# Designing a minibinder against a LytTR-type domain protein

The target is an HTH LytTR-type domain-containing protein from Flectobacillus.

Target sequence: MLTFKYPMPSVKANQSSIFCIDKEYFSSDQIVSLIADGNYSSIHLANGKVYISARTLKKYDLILSNLGFIRIHKSSIINPNYVVACPVPEVKLSNGQTLAVSRRKISEVRRRFR

Starting binder sequence: SELDRFPLKEFSPRFKRQMKERLRRYLEEKRRDPNAGPPRNIVVDESSSPAERRFARFVLRGFREGGAEEFAREVLRRLQ

All structures and outcomes here are computed predictions, untested by experiment.

## The second helix

The first variant is Arg53→Lys + Ala56→Asp. In the binder's second helix, Arg53 rests against the target's Ile52, which Ala56 only grazes. Carrying both edits, the binder forms a predicted interaction far weaker than that of the starting design. No reliable bound arrangement emerges, perhaps because aspartate puts a charge beside a hydrophobic side chain.

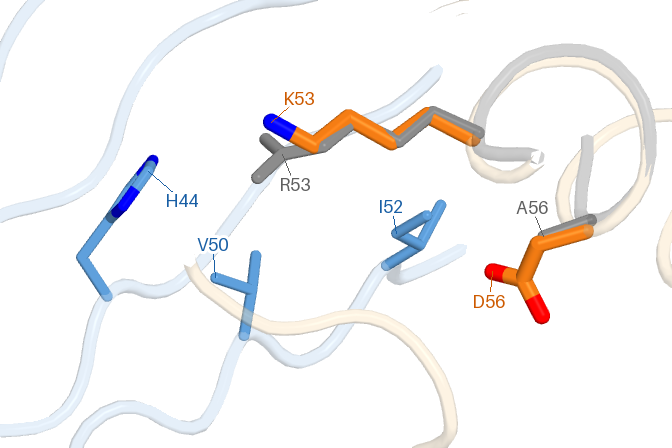
Arg53→Lys + Ala56→Asp is overlaid on the earlier pose, with old side chains gray, new ones orange, and target His44, Val50 and Ile52 blue. In every panel, a dashed line is a polar contact in that particular model; the text goes by what most predictions agree on, which may be fewer bonds.

Leu60→Met changes a residue lying against the target's Tyr40 and Ile52. The edit appears highly detrimental to modelled binding. The binder cannot be placed with confidence, which suggests that flexible methionine fits this patch less well than branched leucine.

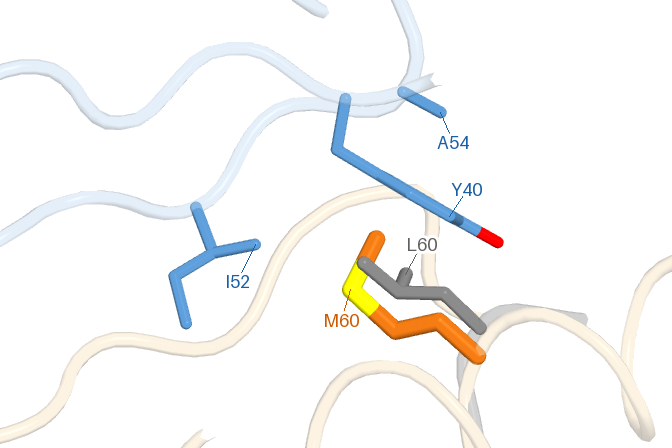
Leu60→Met is shown with target Tyr40, Ile52 and Ala54.

## The strand and its surroundings

Asn41→Gln + Val44→Ile alters the binder's strand. Asn41 touches the target's Glu24, Tyr51 and Ser53, while Val44 pairs its backbone with target Val50 and contacts both Val50 and Ile52. Following these edits, predicted binding is enhanced, and this becomes the best design so far. Ile44 keeps valine's contacts, although binder Arg53 leaves target Ile52. Gln41 trades target Glu24 for Ile21 and Asp22, hydrogen-bonding to both. Glutamine's reach or isoleucine's bulk could explain the gain.

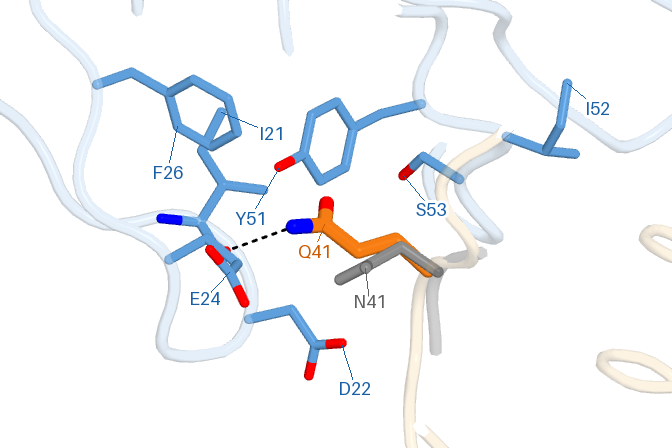
Asn41→Gln is shown with target Ile21, Asp22, Glu24, Tyr51 and Ser53.

Gln41→His + Ile44→Val replaces the glutamine bonded to target Ile21 and Asp22, and trims the side chain over target Val50 and Ile52. Adding these edits is expected to make binding weaker. Val44 keeps the same partners, whereas His41 touches target Ile21 and hydrogen-bonds to Ser53. Losing glutamine's bonds may be the cost, though the smaller valine could contribute.

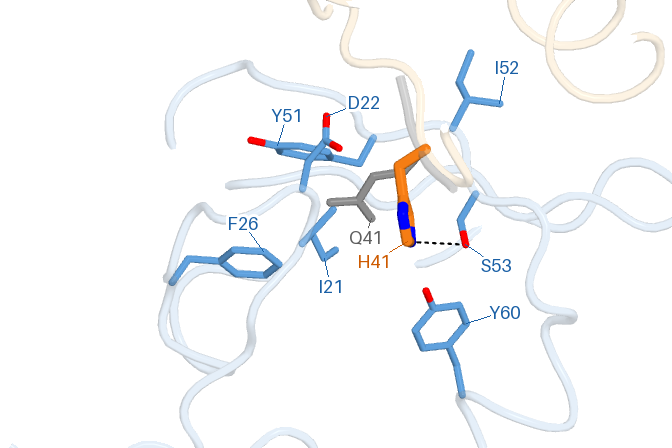
Gln41→His is shown with target Ile21, Asp22 and Ser53.

Ile44→Met changes only the residue covering target Val50 and Ile52. Against the best design so far, it likely loses on predicted binding. Met44 retains the backbone bond but stops packing against Val50, and binder Arg40 no longer leans on target Asp22. A β-branched side chain, well suited to strands, probably covers Val50 better.

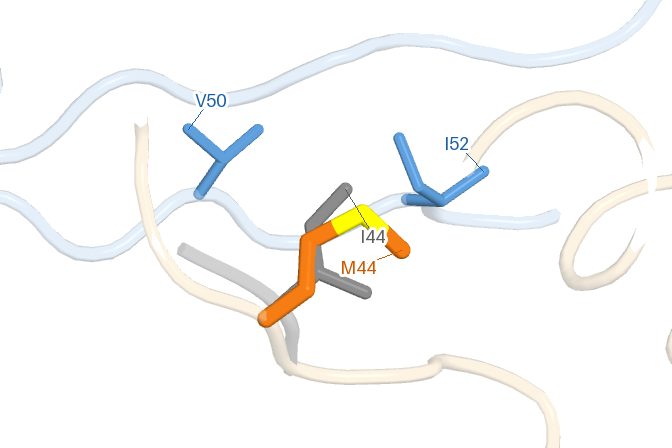
Ile44→Met is shown with target Val50 and Ile52.

Arg64→Val shortens a second-helix residue that just brushes target Ala54. With valine in place, computed binding falls sharply. Val64 makes no lasting target contact, but so small a change in contacts does not explain the drop.

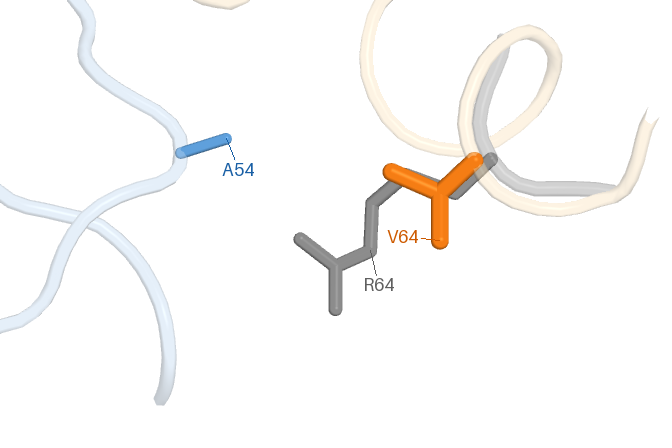
Arg64→Val is shown with target Ala54.

Arg40→Pro edits the loop before the strand. Arg40 makes backbone hydrogen bonds to target Asp22 and Ala54, and sits near the like-charged Arg55. Carrying proline, the binder forms a far weaker predicted interaction, with no dependable placement. Proline lacks an amide hydrogen and restricts the backbone, so it plausibly disrupts those bonds.

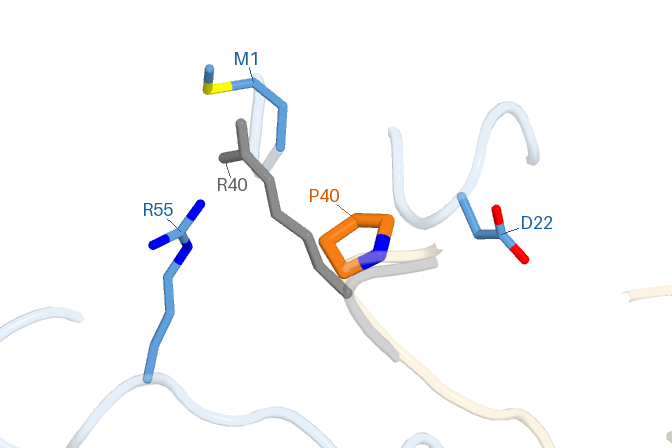
Arg40→Pro is shown with target Met1, Asp22 and Arg55.

In Glu28→Arg + Val43→Pro, the glutamate has no stable target partner, while the valine lies against target Lys49 and Tyr51. The pair appears severely detrimental to modelled binding. Arg28 also finds no partner, and Pro43 keeps only Tyr51. Proline probably distorts the paired strand, although the charge reversal may matter too.

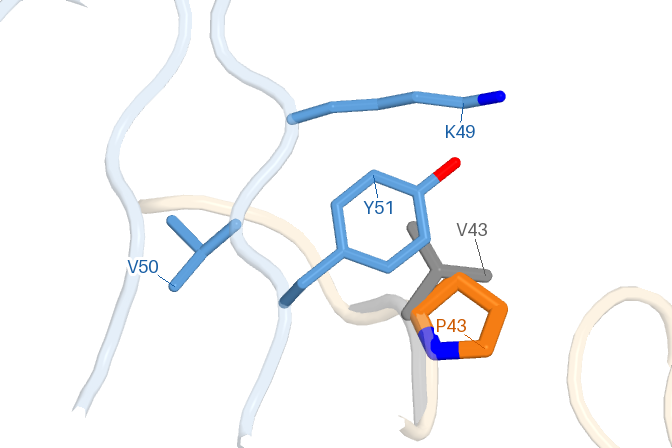
Val43→Pro is shown with target Lys49, Val50 and Tyr51.

Gln41→Asn + Glu46→Ala shortens residues at both ends of the strand. Gln41 bonds to target Ile21 and Asp22; Glu46 hydrogen-bonds to target His44 and Gly48 and touches Val50. Following these edits, predicted binding is greatly reduced. Asn41 engages only target Tyr51, and Ala46 keeps only the backbone bond to Gly48. Either loss could be responsible.

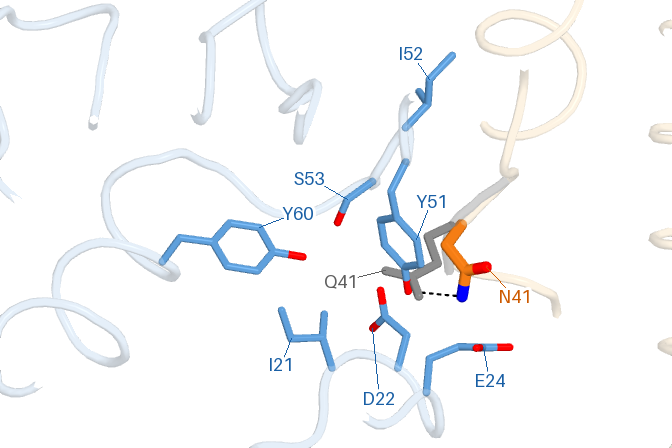
Gln41→Asn is shown with target Ile21, Asp22 and Tyr51.

## The flanking helices and the strand

Gln18→Tyr + Arg57→Ile edits two helices. Gln18 skims target Lys49, while Arg57 forms a salt bridge with target Asp37 and both packs against and hydrogen-bonds to Tyr40. Adding the pair is expected to make binding much weaker. No trustworthy complex results. Isoleucine cannot replace the salt bridge, a plausible cause, though the effect of Tyr18 is not separated out.

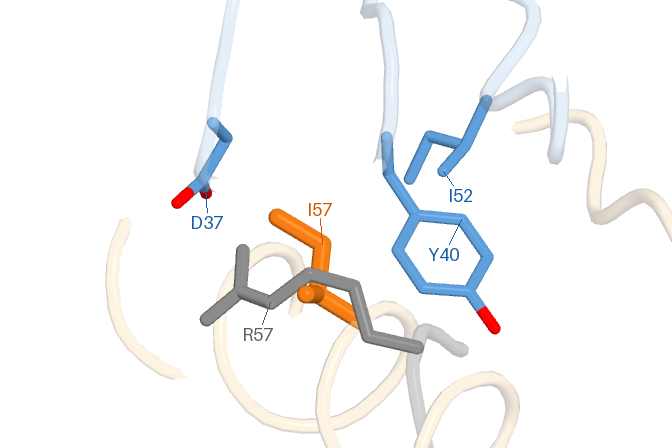
Arg57→Ile is shown with target Asp37, Tyr40 and Ile52.

Gln41→Thr + Leu60→Trp replaces the glutamine that reaches target Ile21 and Asp22, and the leucine on target Tyr40 and Ile52. Against the best design so far, it is predicted to lose heavily on binding. The binder's position becomes uncertain. Threonine may be too short, tryptophan too bulky, or both.

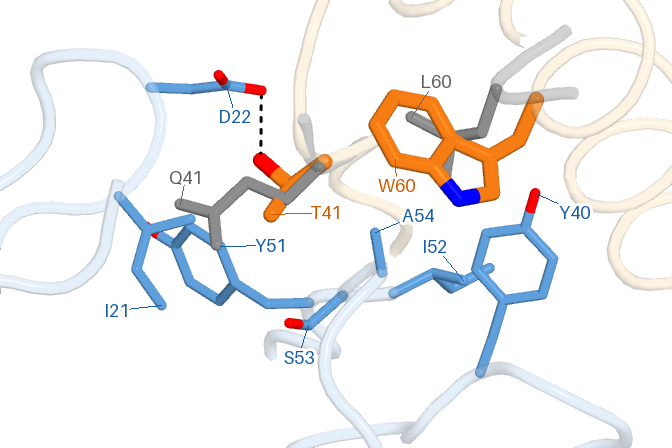
Gln41→Thr + Leu60→Trp is shown with target Ile21, Asp22, Tyr40 and Ile52.

Arg53→Lys now comes alone, at a position that no longer holds a steady target contact. With lysine in place, computed binding rises, and the edit is carried forward. Lys53 has no regular partner either; binder Arg40 gains packing against target Arg55, and Gln41 leaves target Tyr51. These shifts do not clearly explain the gain. The result does point to Asp56 as the first variant's problem, although the surrounding sequence differs.

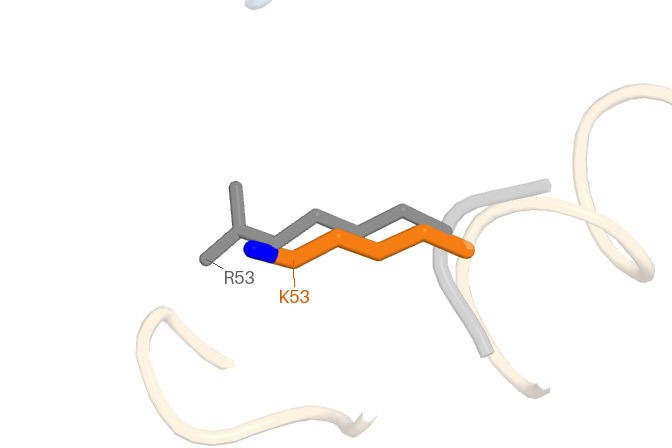
Arg53→Lys is shown, with no target residue near enough to draw.

Val43→Lys puts a charge on the strand residue touching target Lys49 and Tyr51. Carrying it, the binder forms a far weaker predicted interaction than the best design so far. Lys43 keeps both neighbours and forms a salt bridge with target Glu24, while binder Arg22 and Glu29 pair with target Asp22 and Lys23. However, binder Arg40 loses its hold on target Asp22 and Arg55. That loss, or repulsion from Lys49, may outweigh the new bridges.

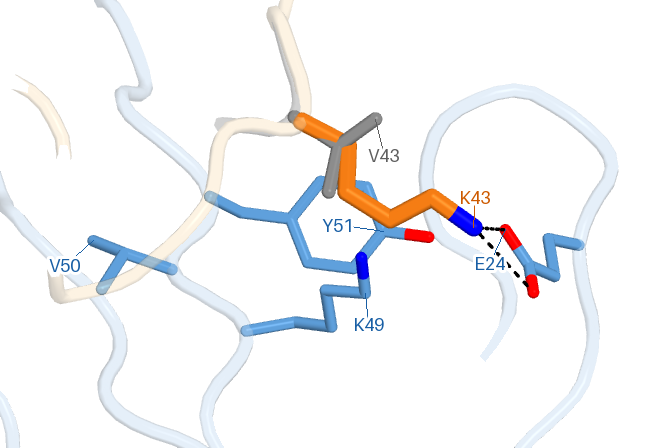
Val43→Lys is shown with target Glu24, Lys49 and Tyr51.

Lys9→Leu changes a loop residue with no persistent target contact. The edit appears strongly detrimental to modelled binding. Leu9 is likewise unengaged, while binder Glu29 and Gln41 gain contacts with target Lys23 and Asp22, respectively. The contacts leave this result unexplained.

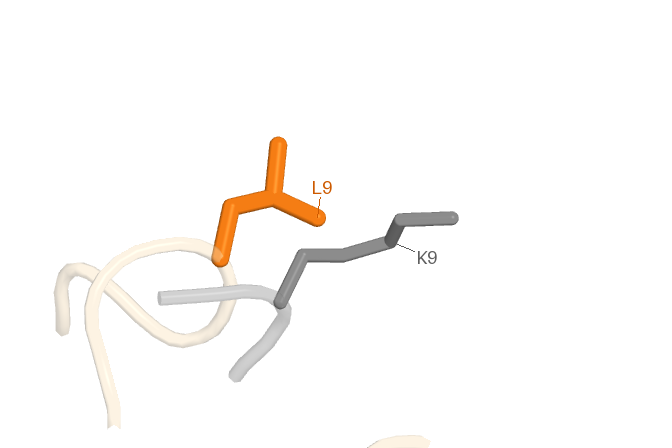
Lys9→Leu is shown, with no target residue within drawing range.

Arg25→Tyr + Val43→Ile replaces an arginine salt-bridged to target Glu24 and enlarges the valine on target Lys49 and Tyr51. Following these edits, predicted binding is much reduced. Ile43 keeps valine's partners, and binder Gln41 and Asp45 gain contacts with the same pair, but Tyr25 holds nothing. The missing bridge to Glu24 is the likelier cause, though it is not isolated.

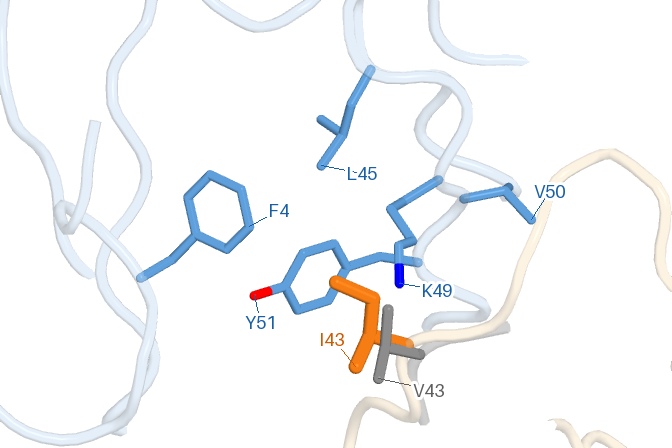
Val43→Ile is shown with target Phe4, Leu45, Lys49 and Tyr51.

## Around the target's Lys49 and Tyr51

Arg14→His removes a positive charge close to target Lys49. Adding this edit is expected to leave binding about the same, and it is not kept. His14 and binder Gln18 hydrogen-bond to Lys49, and binder Asp45 forms a salt bridge with it. Such polar contacts may only repay the cost of displacing water.

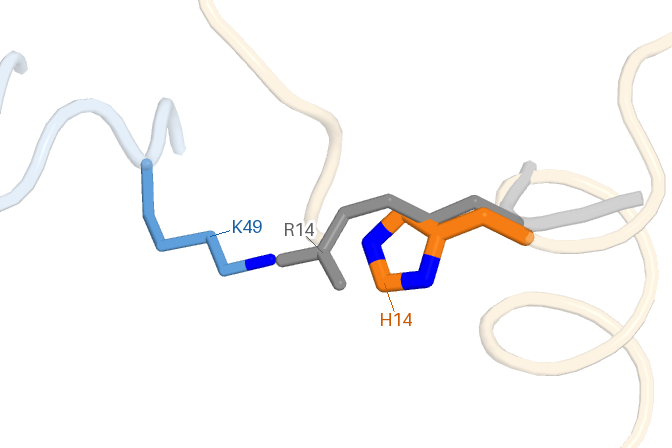
Arg14→His is shown with target Lys49.

Asp45→Ser alters a strand residue in light contact with target Gly48, Lys49 and Val50. Against the best design so far, it likely loses by a wide margin on predicted binding. Ser45 grazes only Gly48 and Val50, and target Asp22 switches from binder Arg40 to Arg22 and Arg25. A negative charge near Lys49 may help keep the binder aligned.

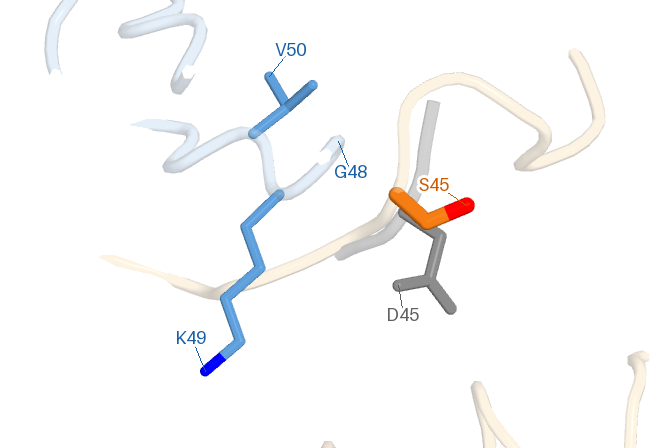
Asp45→Ser is shown with target Gly48, Lys49 and Val50.

In Gln41→His + Val43→Met, the glutamine bonds to the backbone of target Ile21 and touches Glu24 and Ser53; the valine meets target Lys49 and Tyr51. With both edits in place, computed binding falls steeply. Met43 keeps those neighbours, while His41 hydrogen-bonds to target Ser53 and Tyr60 instead of Ile21. Both His41 variants fare worse, suggesting that the rigid ring fits poorly, but neither tests it alone.

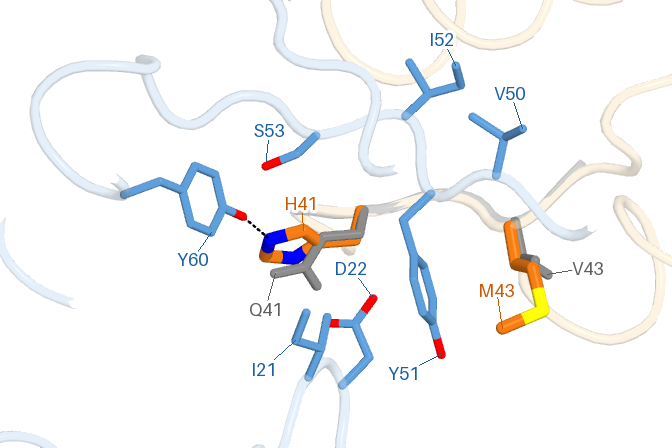
Gln41→His + Val43→Met is shown with target Ile21, Tyr51, Ser53 and Tyr60.

Val43→Leu + Glu46→Ala changes the valine on target Lys49 and Tyr51, and the glutamate contacting target His44, Gly48 and Val50. Carrying both edits, the binder forms a stronger predicted interaction than the best design so far, and both are kept. Leu43 retains valine's partners, and Ala46 gives up His44 but holds Gly48 and Val50. Binder Arg25 gains a bond to the backbone of target Lys23. Gln41 trades its bond to target Ile21 for one to Asp22 and reaches Phe26, while binder Arg40 loses its salt bridge to Asp22. Leucine may seat the strand better, but neither edit can be credited alone.

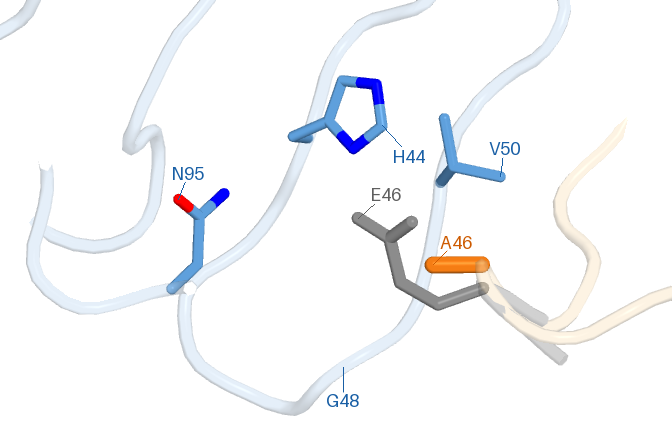
Glu46→Ala is shown with target His44, Gly48, Val50 and Asn95.

## The whole interface

The best design overall carries Asn41→Gln + Val43→Leu + Val44→Ile + Glu46→Ala + Arg53→Lys. It is predicted to bind far better than the starting design, through a confidently modelled interface.

Final binder sequence: SELDRFPLKEFSPRFKRQMKERLRRYLEEKRRDPNAGPPRQILIDASSSPAEKRFARFVLRGFREGGAEEFAREVLRRLQ

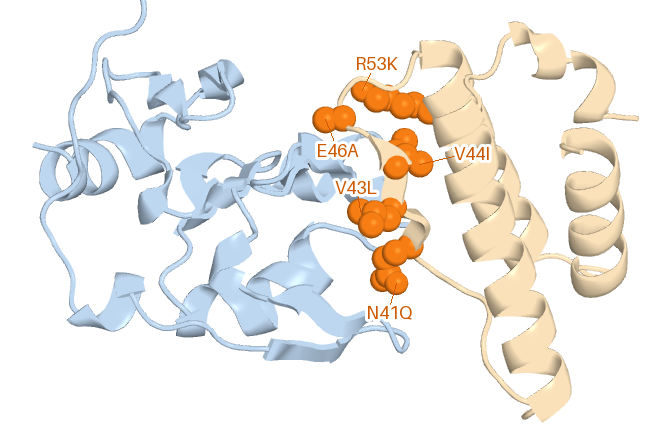
The final complex is shown with the target pale blue, the binder pale orange, and side chains that differ from the start as orange spheres.

The predictions favor a binder whose backbone at positions 40, 42, 44 and 46 pairs with the target's Ala54, Ile52, Val50 and Gly48. Along this stretch they prefer flexible, polar glutamine at 41, hydrophobic leucine at 43, β-branched isoleucine at 44 and acidic aspartate at 45. Alanine suffices at 46, at least alongside Leu43. From the helices, they favor arginines at 25 and 57 to meet the target's Glu24 and Asp37, and leucine at 60 to cover its Tyr40 and Ile52.

They disfavor proline in or beside the strand, lysine at 43, and methionine at 44 or 60. They also prefer binder Lys9, Lys53 and Arg64 to the alternatives tried, so a residue with little target contact is not necessarily free to change.